Student: The target is fatty acid-binding protein 2, liver-like, from Branchiostoma: MPFDIGKTNGTWKVNRTSDNYIQLLGKLGVPEDIAKKSLDAEYPLQMTVSGDSFSSKMEVMGKTVENSYTLGVEGMEQDALGKTRKVTYTQEGDCLVSVYPDYDGMGLVFRHSRRFLDDNTLHLDMTVGDLEGWSESKRC

The starting nanobody, numbered sequentially like the target, is: EVQLQASGGGLVQAGGSLRLSCAASRSFTQFELRGWYRQAPGKQRELVASITVYGITNYPDSVKGRFAISRDNAENTVYLQMNSLKPEDTAVYYCNTLTVFGLDFWGQGTQVTVSS

The two are predicted to dock like this:
Amino acid sequence: MPFDIGKTNGTWKVNRTSDNYIQLLGKLGVPEDIAKKSLDAEYPLQMTVSGDSFSSKMEVMGKTVENSYTLGVEGMEQDALGKTRKVTYTQEGDCLVSVYPDYDGMGLVFRHSRRFLDDNTLHLDMTVGDLEGWSESKRC
Amino acid sequence: EVQLQASGGGLVQAGGSLRLSCAASRSFTQFELRGWYRQAPGKQRELVASITVYGITNYPDSVKGRFAISRDNAENTVYLQMNSLKPEDTAVYYCNTLTVFGLDFWGQGTQVTVSS
């Protein structure tokens, strides 16, 4: 079954990770204290799907950040702090895959692959440069 | 875990000014906002200013033009300049860091009291 982007709507929490997950986030530039706290936090996903396009919406400090994507087409993603990054989303079997060819402005390649293990469990594989790891989140 | 320490509160007459400081135990990153919030008795905590690592600021209408947030790159410190203070600005002021992941870290508050 293709990955159902609309099914990601809801609130999620990290349930388990690879042993190197904190190191993996560190390679993306996430400070250790933030990375560790993220393991205990609930996070919402808000997605609107239309054909081969979808949009995401995130609320941070009273601001709405909205991004739109077309599968297979390189676009620009803006984070909550205004930084933009190139990204391409694709459907690969039952996985939704994003690839950032230059996540940090210095050539760091970041690949993120998502699949449902069941309706309430997401498995996320990550490759950051040459480092690989994973996390799983449960719907709350 | 990042430690945040707010200081600079006190008693001031209406029309006066105060400058609050929030010192942090580390620099903030491209994943974080630094913010000032306030909470008056019986009210919900509300944002009064935020700043990114890139220097982008945000203010609600209630303080826009009167409050200014700034940062000191060398000292991991964020400031809130509060001008033209009104009695309704009376509150405990908190600084925080908030991440793109929806996570936050909070400092202890500092009391600001504006007398008429």

Tutor: All structures and effects on binding here are computed predictions, not measurements.

Student: The first step is Phe31Val in the binder's CDR1, where the phenylalanine rests against the target's Leu28, Gly29 and Val30. Does the swap leave binding intact?

Tutor: No, it is predicted to impair binding, so the starting design stays. The variant has no reliable placement on the target. Valine is hydrophobic too, but probably too short to cover the surface that the ring covers.

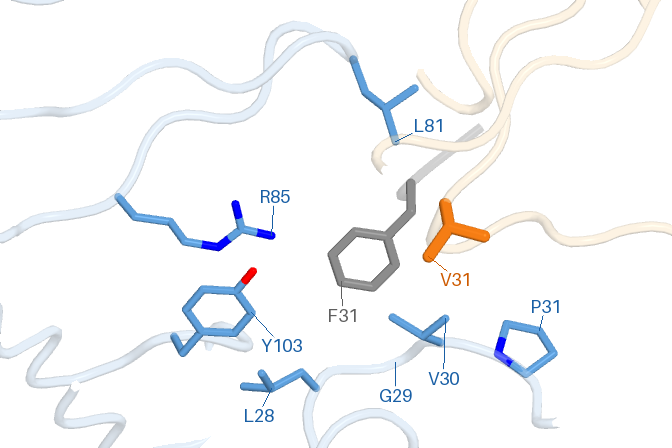
Phe31Val near target Leu28, Gly29 and Val30, with the old side chain gray, the new one orange and target residues blue. Dashes in these pictures mark polar contacts in a single prediction; some don't hold up in repeat predictions, and the text doesn't count them.

Student: Does Phe31Tyr, at that same patch, improve binding?

Tutor: Yes, according to the prediction, and it becomes the running best. Tyrosine keeps the ring's contacts and adds hydrogen bonds to the target's Tyr103 and Leu28 backbone. In this design, the added hydroxyl may help settle the loop.

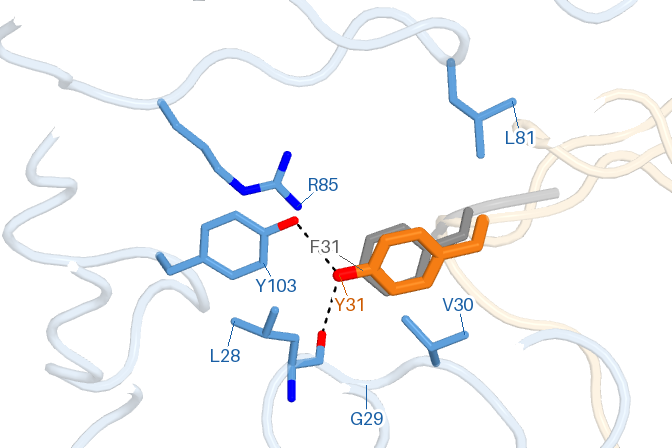
Phe31Tyr beside target Leu28, Gly29, Val30 and Tyr103.

Student: The binder's Gly102, in CDR3, makes no lasting contact with the target. With Gly102Asn, is binding tightened or loosened?

Tutor: Tightened, by the look of the model, and the swap is kept. Asparagine hydrogen-bonds to the backbone of target Glu59 and Met61, while binder Val100 gains contact with Met61. Its amide can both donate and accept hydrogen bonds, which likely fastens the loop to this strand.

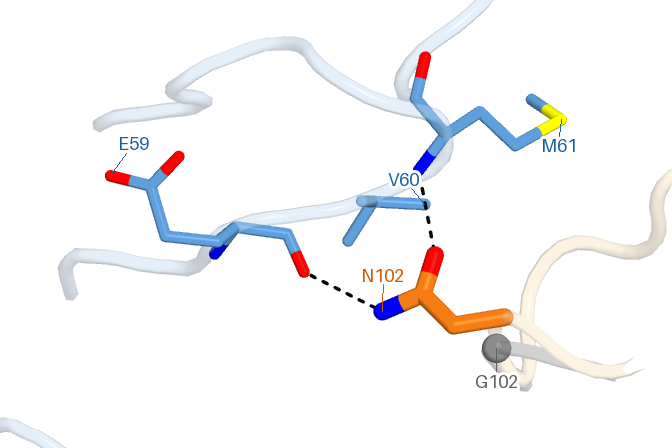
Gly102Asn alongside target Glu59, Val60 and Met61.

Student: Imagine a version that differs from the running best only by Tyr54Trp, in CDR2, where the tyrosine lies against target Leu81 and Lys83. How would its affinity compare?

Tutor: Predicted affinity is roughly unchanged, so Tyr54 stays. Tryptophan only grazes those residues, and CDR3 contacts shift: binder Val100 trades target Met61 for Leu81, and binder Asn102 loses its bond to Met61. The gains and losses may cancel.

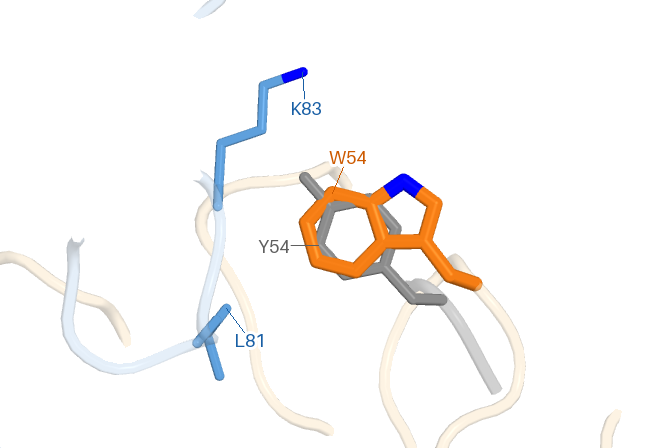
Tyr54Trp next to target Leu81 and Lys83.

Student: Tyr31Phe removes the binder's hydroxyl near target Leu28 and Tyr103, its hydrogen-bond partners. Does this reversal leave binding intact?

Tutor: Yes, predicted binding is essentially untouched, and the running best keeps tyrosine. Phenylalanine loses those bonds but still meets target Gly29 and Val30, while binder Arg26 picks up target Ile34. Perhaps the hydroxyl matters less now that Asn102 anchors CDR3.

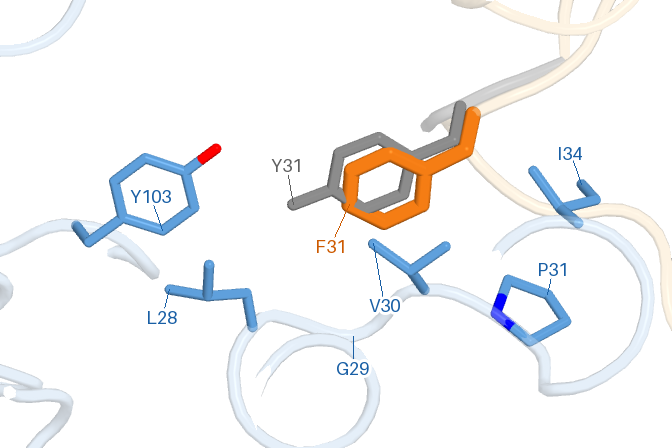
Tyr31Phe with target Leu28, Gly29, Val30 and Tyr103.

Student: Tyr31Leu replaces both that hydroxyl and the ring lying on target Leu28, Gly29 and Val30. Does it improve binding?

Tutor: No, it makes predicted binding far worse and is dropped. No dependable bound arrangement emerges. Since phenylalanine is tolerated while valine and leucine are not, the patch seems to need a broad aromatic face.

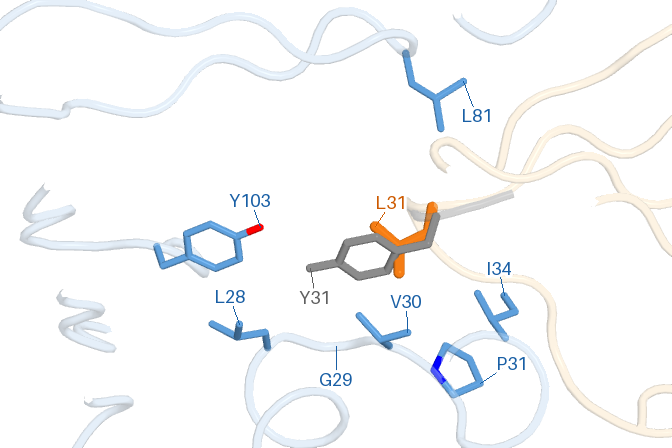
Tyr31Leu amid target Leu28, Gly29, Val30 and Tyr103.

Student: The binder's Asn102 bonds to the backbone of target Glu59 and Met61. With Asn102Leu, is binding tightened or loosened?

Tutor: Greatly loosened in the model, so asparagine stays. Leucine touches target Pro44 instead, and other contacts rearrange, with binder Phe105 losing target Asp33. A hydrocarbon side chain cannot make the amide's hydrogen bonds, which probably frees the loop from the strand.

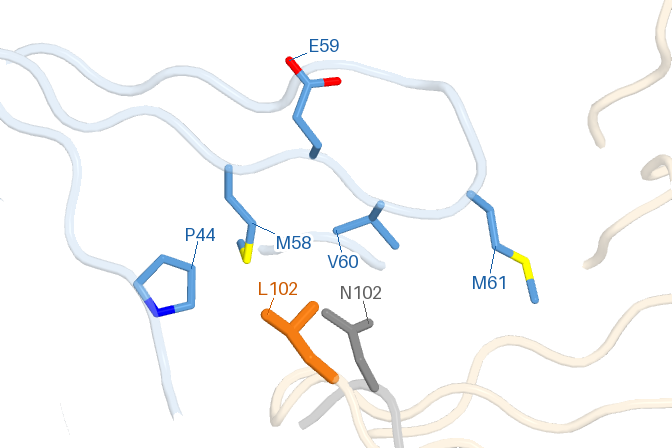
Asn102Leu with target Pro44, Glu59 and Met61.

Student: Suppose the only change is Phe105His, in CDR3, where the ring sits against target Asp33 and Lys37. How would affinity compare?

Tutor: It is expected to be much lower, and the swap is discarded. Histidine just brushes Lys37, and a new salt bridge from binder Glu1 to that lysine does not compensate. The smaller, more polar ring likely covers this helix poorly.

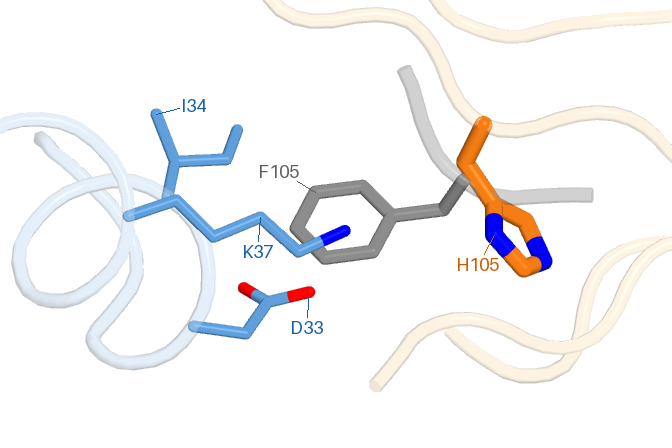
Phe105His near target Asp33, Ile34 and Lys37.

Student: The binder's Leu98, also in CDR3, contacts target Met61. Does Leu98Lys leave binding intact?

Tutor: Yes, and it improves predicted binding, so it joins the running best. Lysine still touches Met61, plausibly through its long hydrocarbon stem, and binder Leu103 gains contact with target Asp40. No salt bridge appears for the new charge, so the contacts explain the gain only partly.

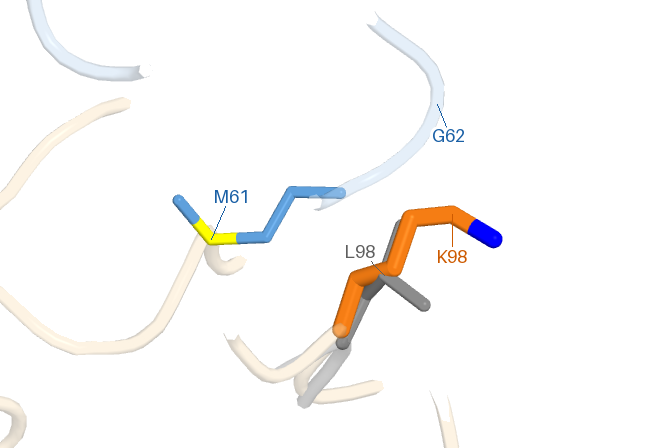
Leu98Lys beside target Met61 and Gly62.

Student: In CDR1, Arg26 leans on target Pro31 and Asp33 and forms a salt bridge with the aspartate. Does Arg26Lys improve binding?

Tutor: No, computed binding is far worse, and arginine stays. The complex cannot be modelled with confidence. Positive charge alone seems insufficient; arginine's longer reach and flat guanidinium group, well suited to pairing with a carboxylate, may be what counts.

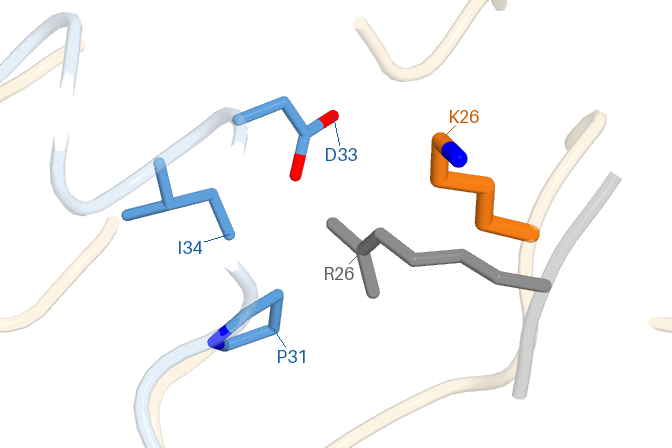
Arg26Lys near target Pro31, Asp33 and Ile34.

Student: Tyr31Leu comes up again, now with Lys98 in the binder and the tyrosine still bonded to target Leu28 and Tyr103. Is binding tightened or loosened?

Tutor: Sharply loosened, the prediction says, so tyrosine remains. Again the binder finds no convincing position. The improvement in CDR3 apparently cannot make up for losing the ring in CDR1.

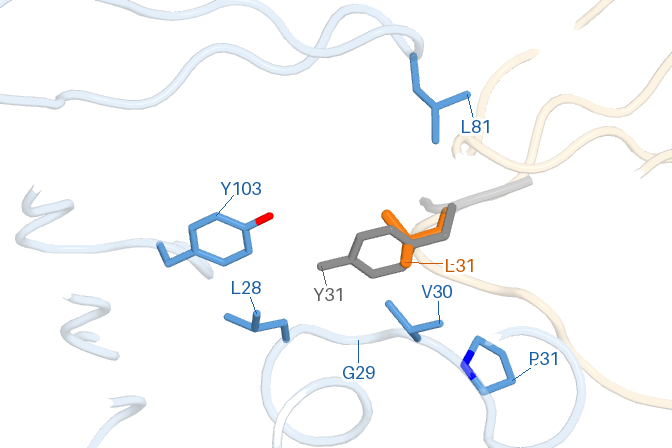
Tyr31Leu with target Leu28, Val30, Pro31 and Tyr103.

Student: Picture the running best with just Phe101Arg, replacing a CDR3 ring that nestles against target Ile34 and Ser38. How would its affinity compare?

Tutor: Modelled affinity is far lower, so phenylalanine is retained. There is no trustworthy structure to inspect, but a flexible, charged side chain is probably a poor substitute for a ring against the nonpolar Ile34.

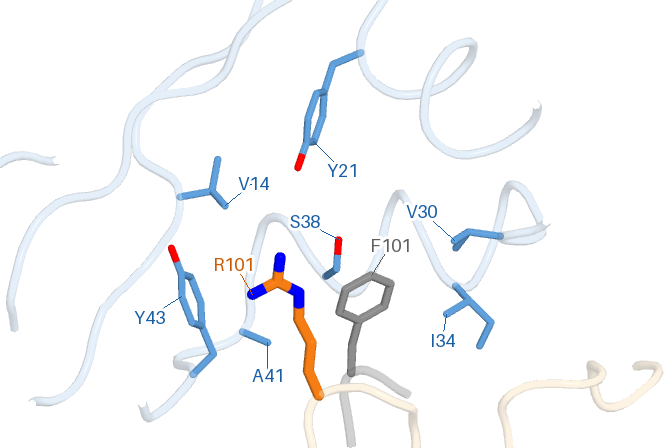
Phe101Arg among target Tyr21, Val30, Ile34 and Ser38.

Student: Lys98Met puts an uncharged chain where the binder's lysine meets target Met61. Does that leave binding intact?

Tutor: No, it weakens predicted binding, and lysine stays. Methionine keeps the Met61 contact, but among other shifts binder Val100 leaves target Val60 and Met61 for Leu81. As both leucine and methionine trail lysine, its charged tip may help position the loop.

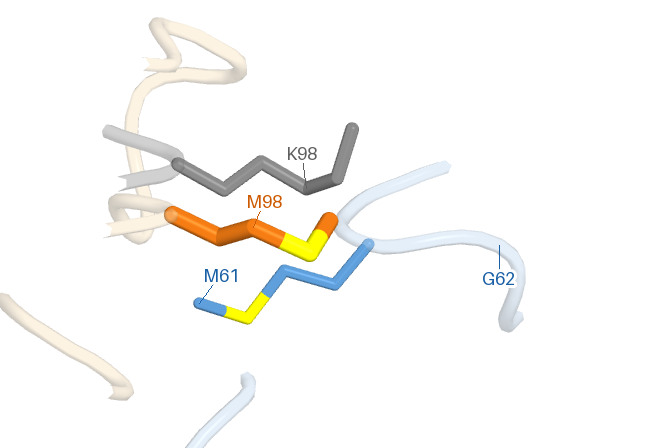
Lys98Met next to target Met61 and Gly62.

Student: Does Arg26Leu improve binding? It replaces the binder's arginine that touches target Pro31 and pairs with Asp33.

Tutor: No, binding is predicted to be much worse, and the swap is rejected. The binder's placement becomes uncertain. Leucine cannot form the salt bridge, and together with the lysine result this suggests a need for arginine's shape as well as its charge.

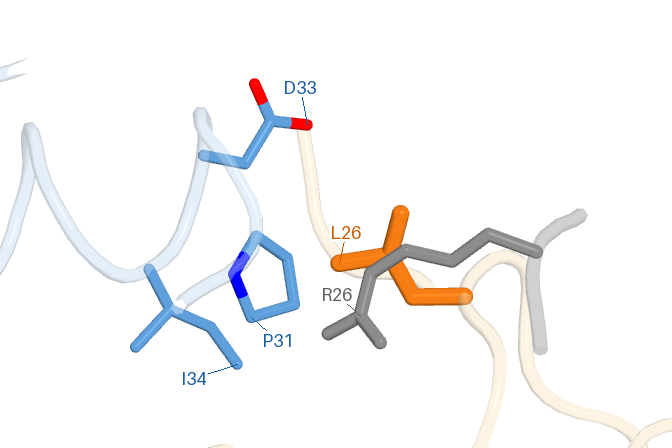
Arg26Leu beside target Pro31, Asp33 and Ile34.

Student: Asn102Arg exchanges the binder's amide, bonded to the backbone of target Glu59 and Met61, for a long, charged side chain. Is binding tightened or loosened?

Tutor: Much loosened, going by the model, so asparagine is kept. Like leucine, arginine ends up against target Pro44 without the backbone bonds. Binder Leu103 also loses target Asp40, and binder Phe105 loses target Ile34. Arginine can donate hydrogen bonds, but is probably too long to place them here.

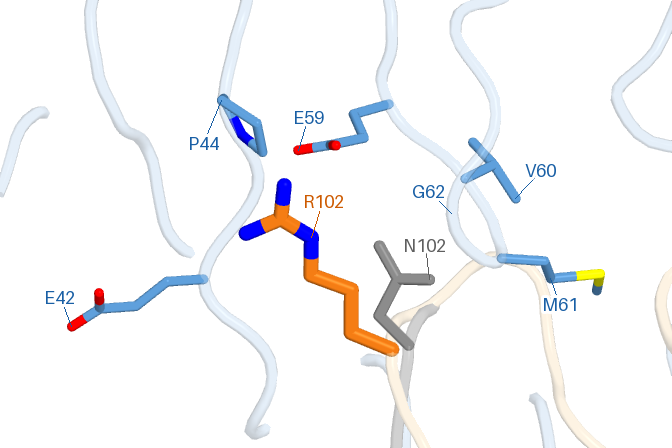
Asn102Arg with target Pro44, Glu59 and Met61.

Student: Imagine changing only Ile56Asp, in CDR2, where the isoleucine makes glancing contact with target Leu81. How would affinity compare?

Tutor: Predicted affinity is higher, and the swap is carried forward. Aspartate also hardly reaches Leu81, so the contacts do not explain the gain.

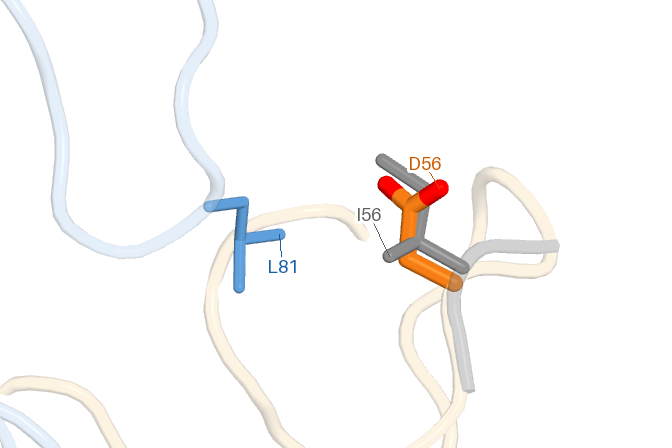
Ile56Asp near target Leu81.

Student: Which design comes out best overall?

Tutor: The one carrying Phe31Tyr, Ile56Asp, Leu98Lys and Gly102Asn. It is predicted to bind far better than the start, with a confidently modelled interface: EVQLQASGGGLVQAGGSLRLSCAASRSFTQYELRGWYRQAPGKQRELVASITVYGDTNYPDSVKGRFAISRDNAENTVYLQMNSLKPEDTAVYYCNTKTVFNLDFWGQGTQVTVSS

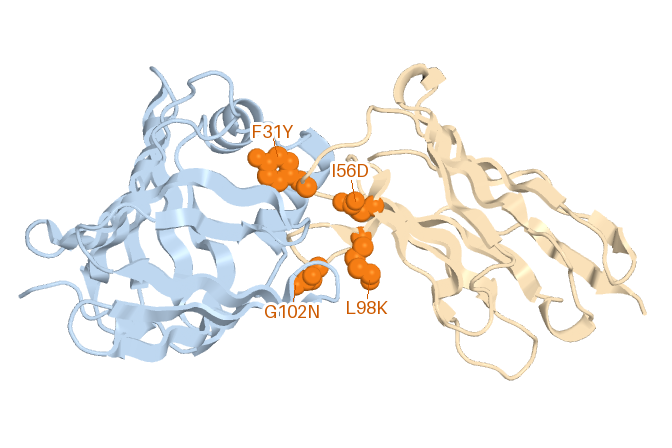
The final complex, with the target pale blue, the binder pale orange and side chains that differ from the start as orange spheres.

Student: So what does this target want from a binder?

Tutor: In CDR1, the predictions favor arginine at 26, paired with target Asp33, and an aromatic ring at 31 against target Leu28 to Val30. Tyrosine adds hydrogen bonds there, although phenylalanine does about as well once the binder has Asn102.

In CDR3, they favor that short amide at 102 for the backbone of target Glu59 and Met61, and phenylalanines at 101 and 105 for the helix around target Ile34. Lysine at binder position 98 and aspartate at 56 are also preferred, for less clear reasons, while 54 accepts tyrosine or tryptophan.

They argue against aliphatic residues at 31, lysine or leucine at 26, leucine or arginine at 102, arginine at 101 and histidine at 105. At these positions shape appears to matter alongside chemistry, so preserving only charge or hydrophobicity is unlikely to be enough.